User: The target is a sigma-70-like protein from Dinghuibacter: MKERNTHLLDVADVPEDTLISLMKAGETKAYRYFFWEYADYVNTLAHSLLSNPEDAQVVMQQIMRDVWTKRKTSWLKAPLKPFLYREVYRQCQPFLEGKRRASLLGRLFRP

The starting minibinder is: MKSKSDKKRREKLKKILDLLFKLIKRGNFKKIRKLMKKYSGDKRIHAFAYTIVSTFEDDKLSNGDGEDSEEDEED

Structure prediction before any mutation:
Amino acid sequence: MKERNTHLLDVADVPEDTLISLMKAGETKAYRYFFWEYADYVNTLAHSLLSNPEDAQVVMQQIMRDVWTKRKTSWLKAPLKPFLYREVYRQCQPFLEGKRRASLLGRLFRP
Amino acid sequence: MKSKSDKKRREKLKKILDLLFKLIKRGNFKKIRKLMKKYSGDKRIHAFAYTIVSTFEDDKLSNGDGEDSEEDEED
């Protein structure tokens, strides 16, 4: 059934819509391919925005979990790199806002 | 010099990911925990492994609509 489509995961230039469809079908091999291709990209983008490597890892972990857990929705969209860039930017915002608020609170409570 | 170290690290990561996905398919969470403990000192490997493990753990817990292992017939 889906076995014919998984052959594309072994070939260069896998169509992104095919990759998304395979994950929607529950093909863990497609998620492995996605993770291998994009996890470092996502982590590097988050690290460039947040400066704190631990926060960047949280953002990367969240996005990569969302890729699988939301696979049956219309959330994940091609083209994938622009989508992931926007998602990293969006999910970094609470950390940037939290850092500003935490910094303000830190000044108020420090002697 | 940097490229030699990066190539070895990338191959190691790939092997660990391949093993992790095998263990998840088998449901061997004991070996998964051992693998994560073994690489707890490598932040990238641990972060990747933790992400993958938690992803499939959450999918199993939050879905509950496709527990295939419960429908196995021996015949």

How does it sit?

Advisor: All structures and binding effects here are model predictions, not experimental findings. The binder's first helix lays Arg10, Leu13, Lys14 and Leu17 against target Trp36, and Phe21 against Tyr31 and Arg32. Its third helix sets Phe48, Thr51 and Ile52 around target Phe35, with Thr55, Phe56 and Asp59 against Trp68.

User: Is F21Q+T55W expected to increase affinity?

Advisor: No, a large decrease is expected. Binder Phe21 rests on target Tyr31 and Arg32, and Thr55 on Tyr31, Arg65 and Trp68. The variant has no reliable pose, so new contacts are unknown. Lost aromatic packing or crowding by tryptophan could be responsible.

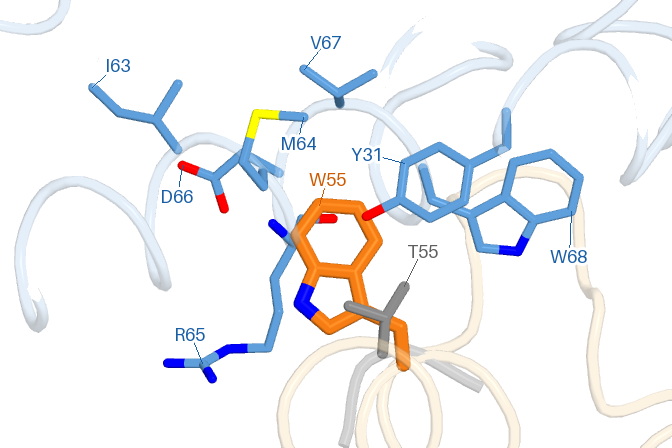
T55W near target Tyr31, Arg65 and Trp68, overlaid on the earlier pose, with the old side chain gray, the new orange and target residues blue. The close-ups each come from a single predicted structure, whose polar contacts are dashed; the discussion ignores those that don't recur across predictions.

User: Tell me plainly whether A47V helps or harms predicted binding.

Advisor: It helps. In the third helix, alanine touches only target Gln57, while valine also reaches Gln61, probably filling spare room. This becomes the working design.

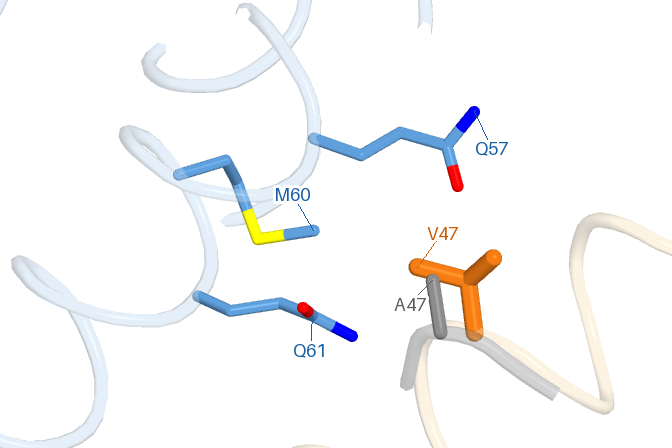
A47V with target Gln57, Met60 and Gln61.

User: Relative to the working design, would S3Y be expected to raise or lower binding?

Advisor: Neither, by prediction. Position 3 lies in a binder loop, where neither side chain keeps contact with the target. Ser3 stays.

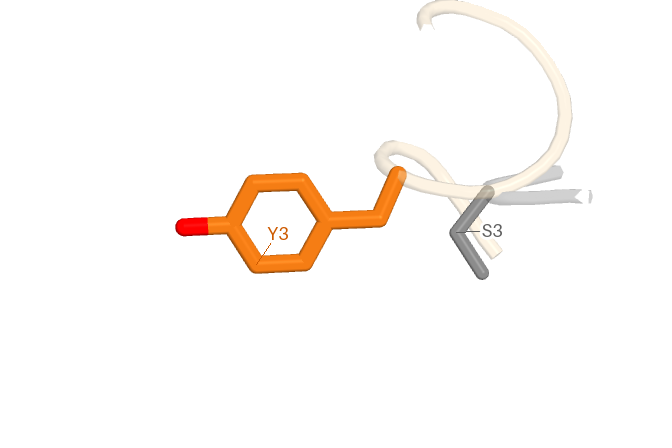
S3Y, with no target residue close enough to draw.

User: Is predicted binding lower or higher after V47S+F48Y?

Advisor: Higher, and both replacements are kept. Binder Ser47 still touches target Gln57 and trades packing on Gln61 for a hydrogen bond. Tyr48 retains phenylalanine's contacts with target Phe35, Ala39, Asp40 and Met60, reaches Asn43, and hydrogen-bonds to Asp40. Binder Arg10 also gains hydrogen bonds with target Trp36 and a salt bridge to Glu37. The new hydroxyls plausibly suit these polar neighbors, but this step cannot divide the credit.

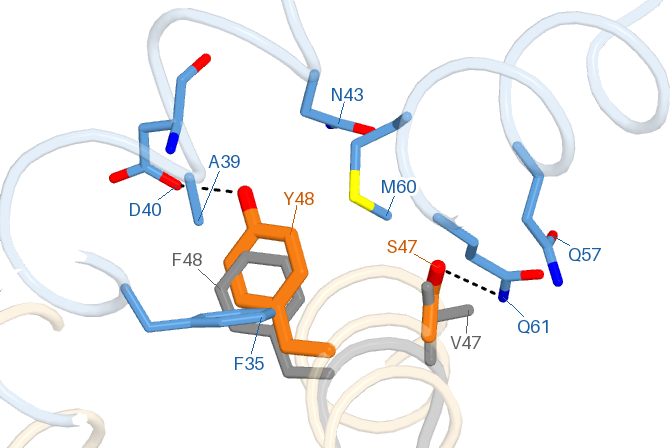
V47S+F48Y with target Phe35, Asp40, Asn43, Gln57 and Gln61.

User: Is F21V+T51N predicted to increase affinity?

Advisor: No, a steep drop is expected. Binder Phe21 now covers target Thr28, Tyr31 and Arg32, while Thr51 meets Phe35 and Gln61. No dependable pose emerges afterward. Valine is shorter and asparagine more polar, so either might weaken the packing.

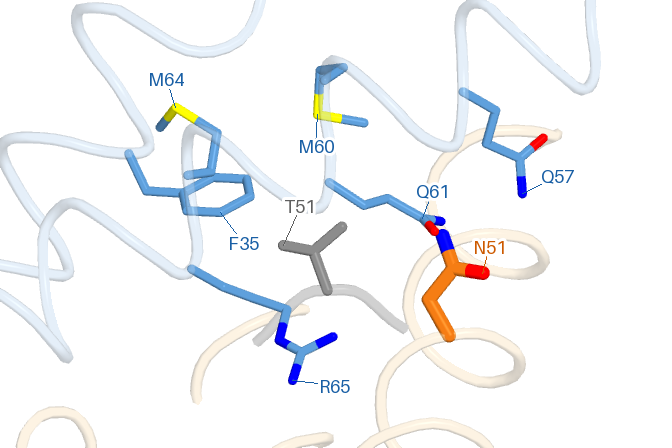
T51N overlaid on the earlier pose, near target Phe35 and Gln61.

User: Does Y48H help or harm?

Advisor: It is predicted to harm. Histidine keeps target Phe35 and a hydrogen bond to Asp40, but gives up Ala39, Asn43 and Met60. The pose shifts: binder Thr55 and Asp59 gain hydrogen bonds to target Tyr31 and Trp68, while Arg10 loses its polar links. The smaller ring probably underfills the site, and Tyr48 stays.

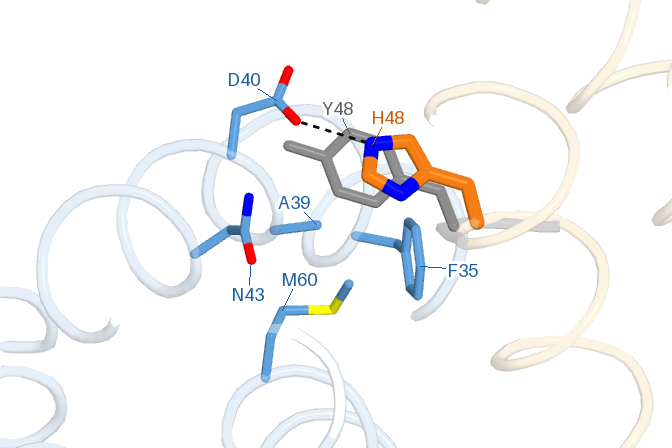
Y48H with target Phe35, Ala39, Asp40, Asn43 and Met60.

User: Would S3Y be expected to raise or lower binding now that the working design has Ser47 and Tyr48?

Advisor: It would likely leave predicted binding unchanged. The loop position still has no lasting target contact. Binder Arg10 loses its salt bridge to target Glu37, apparently at little cost. Ser3 remains.

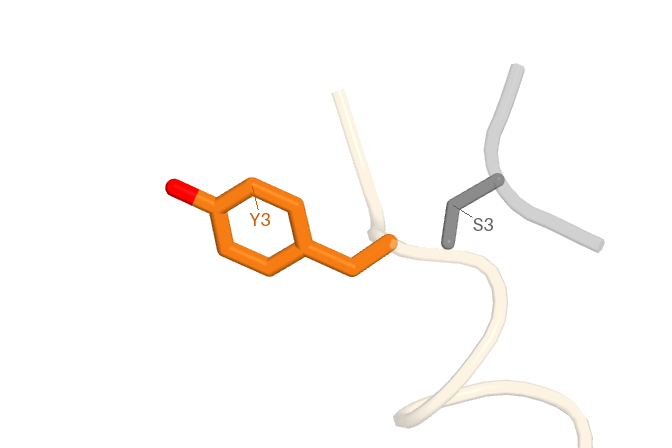
S3Y, with no target residue within drawing range.

User: Is modelled binding lower or higher after D59Y?

Advisor: Higher. By now Asp59, in the third helix, has no consistent target contact. Tyrosine lies against target Trp68, and that aromatic packing seems to outweigh a lost salt bridge between binder Asp58 and target Arg65. Tyr59 joins the working design.

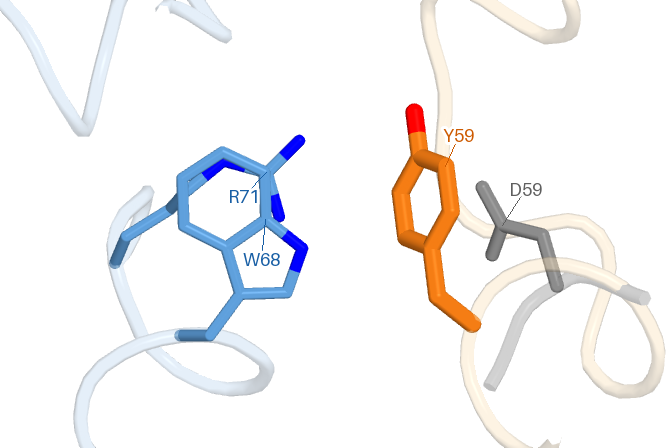
D59Y near target Trp68 and Arg71, with the old binder overlaid on the new pose.

User: Is R10K expected to increase affinity?

Advisor: No, a decrease is expected. Binder Arg10 packs against target Trp36, hydrogen-bonds with it and pairs with Glu37. Lysine keeps the packing and pairs with Asp40 instead, but the hydrogen bonds go. Charge alone seems insufficient, so Arg10 stays.

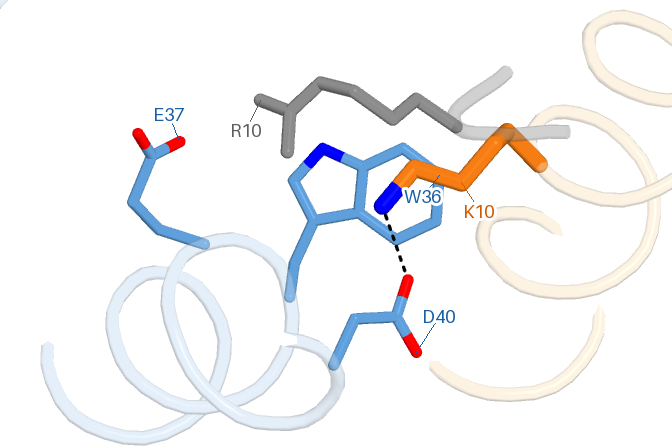
R10K with target Trp36, Glu37 and Asp40.

User: Plainly, does S47V help or harm?

Advisor: It harms predicted binding. Valine touches target Gln57 and Gln61 without serine's hydrogen bond. Binder Thr51 bonds to Gln61 instead, and Arg10 exchanges its polar links to Trp36 and Glu37 for a salt bridge to Asp40. Valine improves on alanine earlier, but beside Tyr48 a small hydrogen-bonding residue seems better still. Ser47 stays.

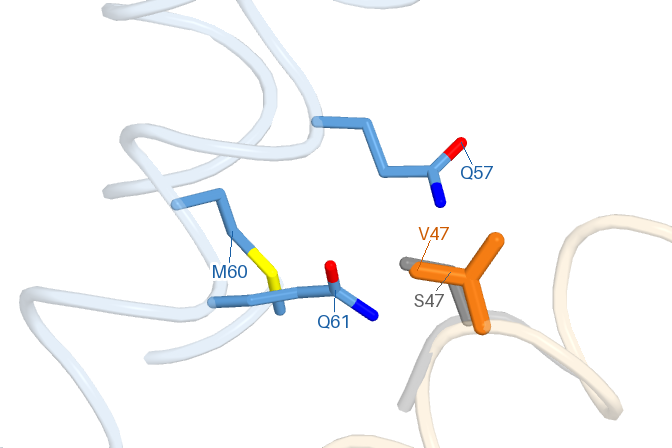
S47V with target Gln57, Met60 and Gln61.

User: Would D18K raise or lower predicted binding relative to the working design?

Advisor: Neither, most likely. Asp18, in the first helix, forms a salt bridge with target Arg32. Lysine puts a like charge there but also packs against the arginine, perhaps compensating. The bridge looks dispensable, though Asp18 is retained.

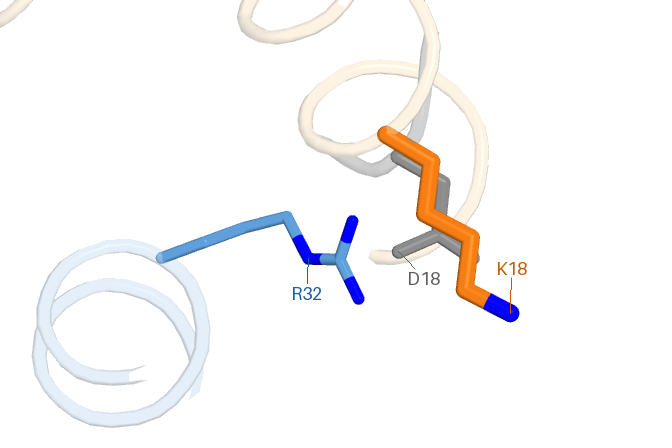
D18K with target Arg32.

User: Is computed binding lower or higher after R10Q?

Advisor: Lower. Shorter, neutral glutamine only grazes target Trp36 and Asp40, without arginine's hydrogen bonds or salt bridge. Binder Phe21 also loses target Thr28, and Tyr48 its bond to the Ala39 backbone. Arg10 stays, its long reach and flat, charged tip apparently both useful.

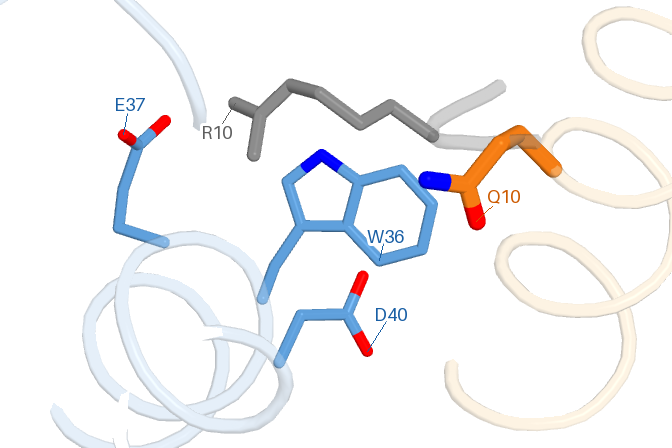
R10Q with target Trp36, Glu37 and Asp40.

User: Is Y48H+F56M expected to increase affinity?

Advisor: No, a sharp decrease is expected. The pair removes binder Tyr48 from the site between target Phe35 and Asp40, and Phe56 from Thr28, Tyr31 and Trp68. The model finds no trustworthy pose. Y48H alone costs less in an earlier design, hinting that the Phe56 ring matters too.

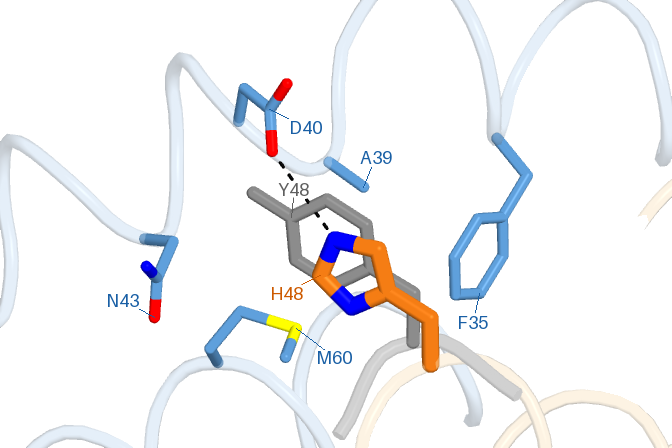
Y48H with target Phe35, Ala39, Asp40, Asn43 and Met60.

User: Does S3Y+R10K help or harm?

Advisor: It harms predicted binding greatly. Binder Tyr3 stays clear of the target, Lys10 retains only packing on target Trp36, and Phe21 loses Thr28. Lysine forms no salt bridge this time, but the contacts do not fully explain why the pair fares worse than R10K alone.

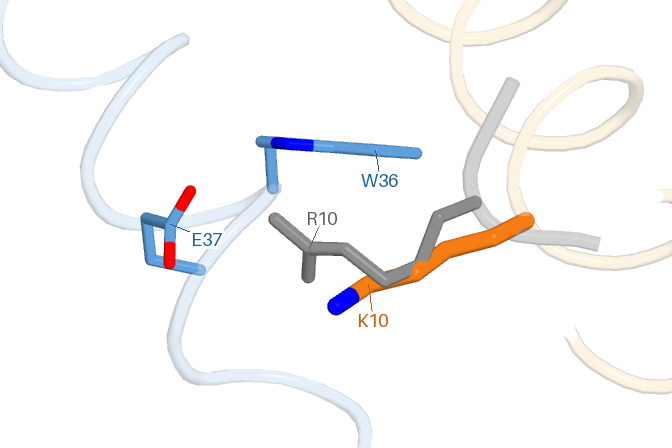
R10K with target Trp36 and Glu37.

User: Would Y48E+I52V be expected to raise or lower binding?

Advisor: It is predicted to lower it, by a lot. Both third-helix positions still touch target Phe35, but glutamate loses tyrosine's other packing and hydrogen bonds, and brings negative charge near Asp40. Binder Arg10 loses its hydrogen bonds to target Trp36 and Leu17 its packing there, although Asp58 regains Arg65. Repulsion and the missing ring are plausible causes, but valine's share is unknown.

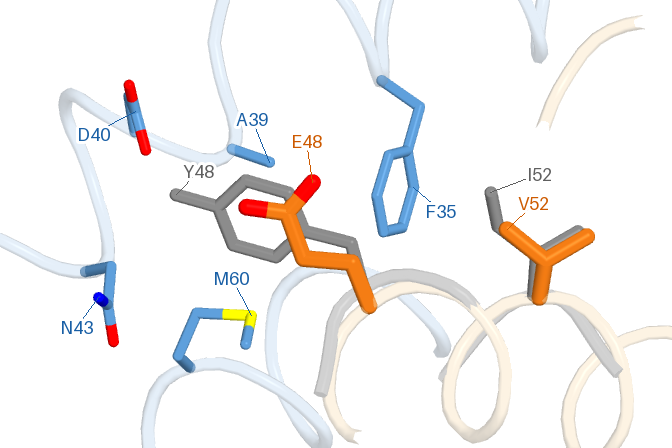
Y48E+I52V with target Phe35, Ala39, Asp40, Asn43 and Met60.

User: Is predicted binding lower or higher after K25L?

Advisor: Lower. Lys25, in the first helix, makes no regular target contact, whereas leucine meets target Thr28. Meanwhile, binder Arg10 loses its polar links to target Trp36 and Glu37. That may outweigh the gain, though the contacts do not show how the change reaches so far. Lys25 stays.

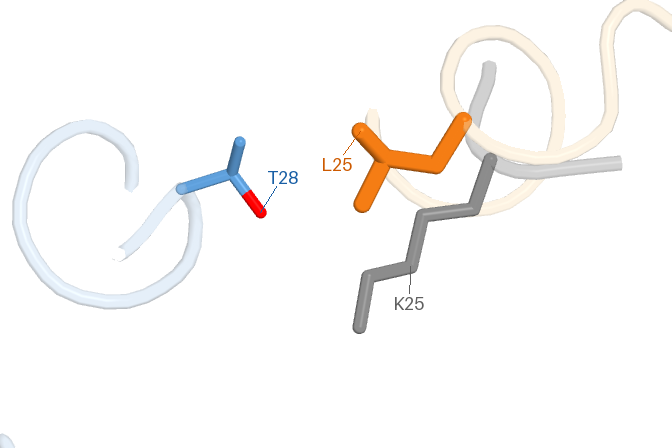
K25L with target Thr28.

User: Which design is best overall?

Advisor: The one carrying A47S+F48Y+D59Y, predicted to bind far better than the start, with a confidently modelled interface: MKSKSDKKRREKLKKILDLLFKLIKRGNFKKIRKLMKKYSGDKRIHSYAYTIVSTFEDYKLSNGDGEDSEEDEED

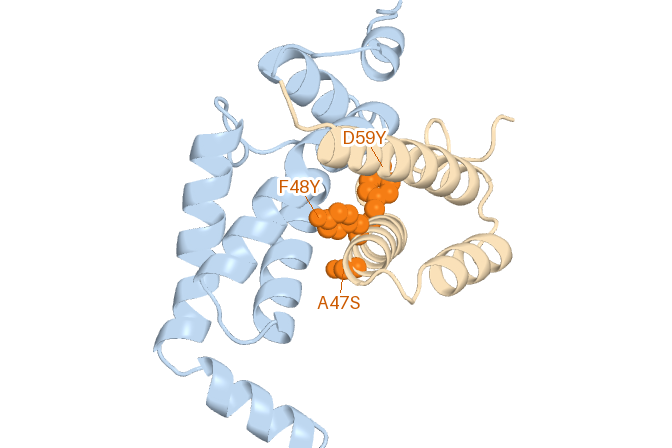
The final complex, target pale blue and binder pale orange, with side chains that differ from the start as orange spheres.

User: What does this target want from a binder?

Advisor: The predictions favor packing around its exposed aromatics, supported by hydrogen bonds. At binder position 48 they favor tyrosine, spanning target Phe35 and Asp40, with serine at 47 bonding to Gln61. Arginine at 10 suits target Trp36 and Glu37, and tyrosine at 59 suits Trp68.

Binder Leu13, Lys14 and Leu17 also cover target Trp36, but are untested. Phe21, Thr51, Ile52, Thr55 and Phe56 look worth keeping, though they change only in pairs. Positions 3 and 18 tolerate the replacements tried.

The predictions disfavor histidine and probably acidic residues at 48, lysine or glutamine at 10, and leucine at 25, where an added contact comes with losses elsewhere.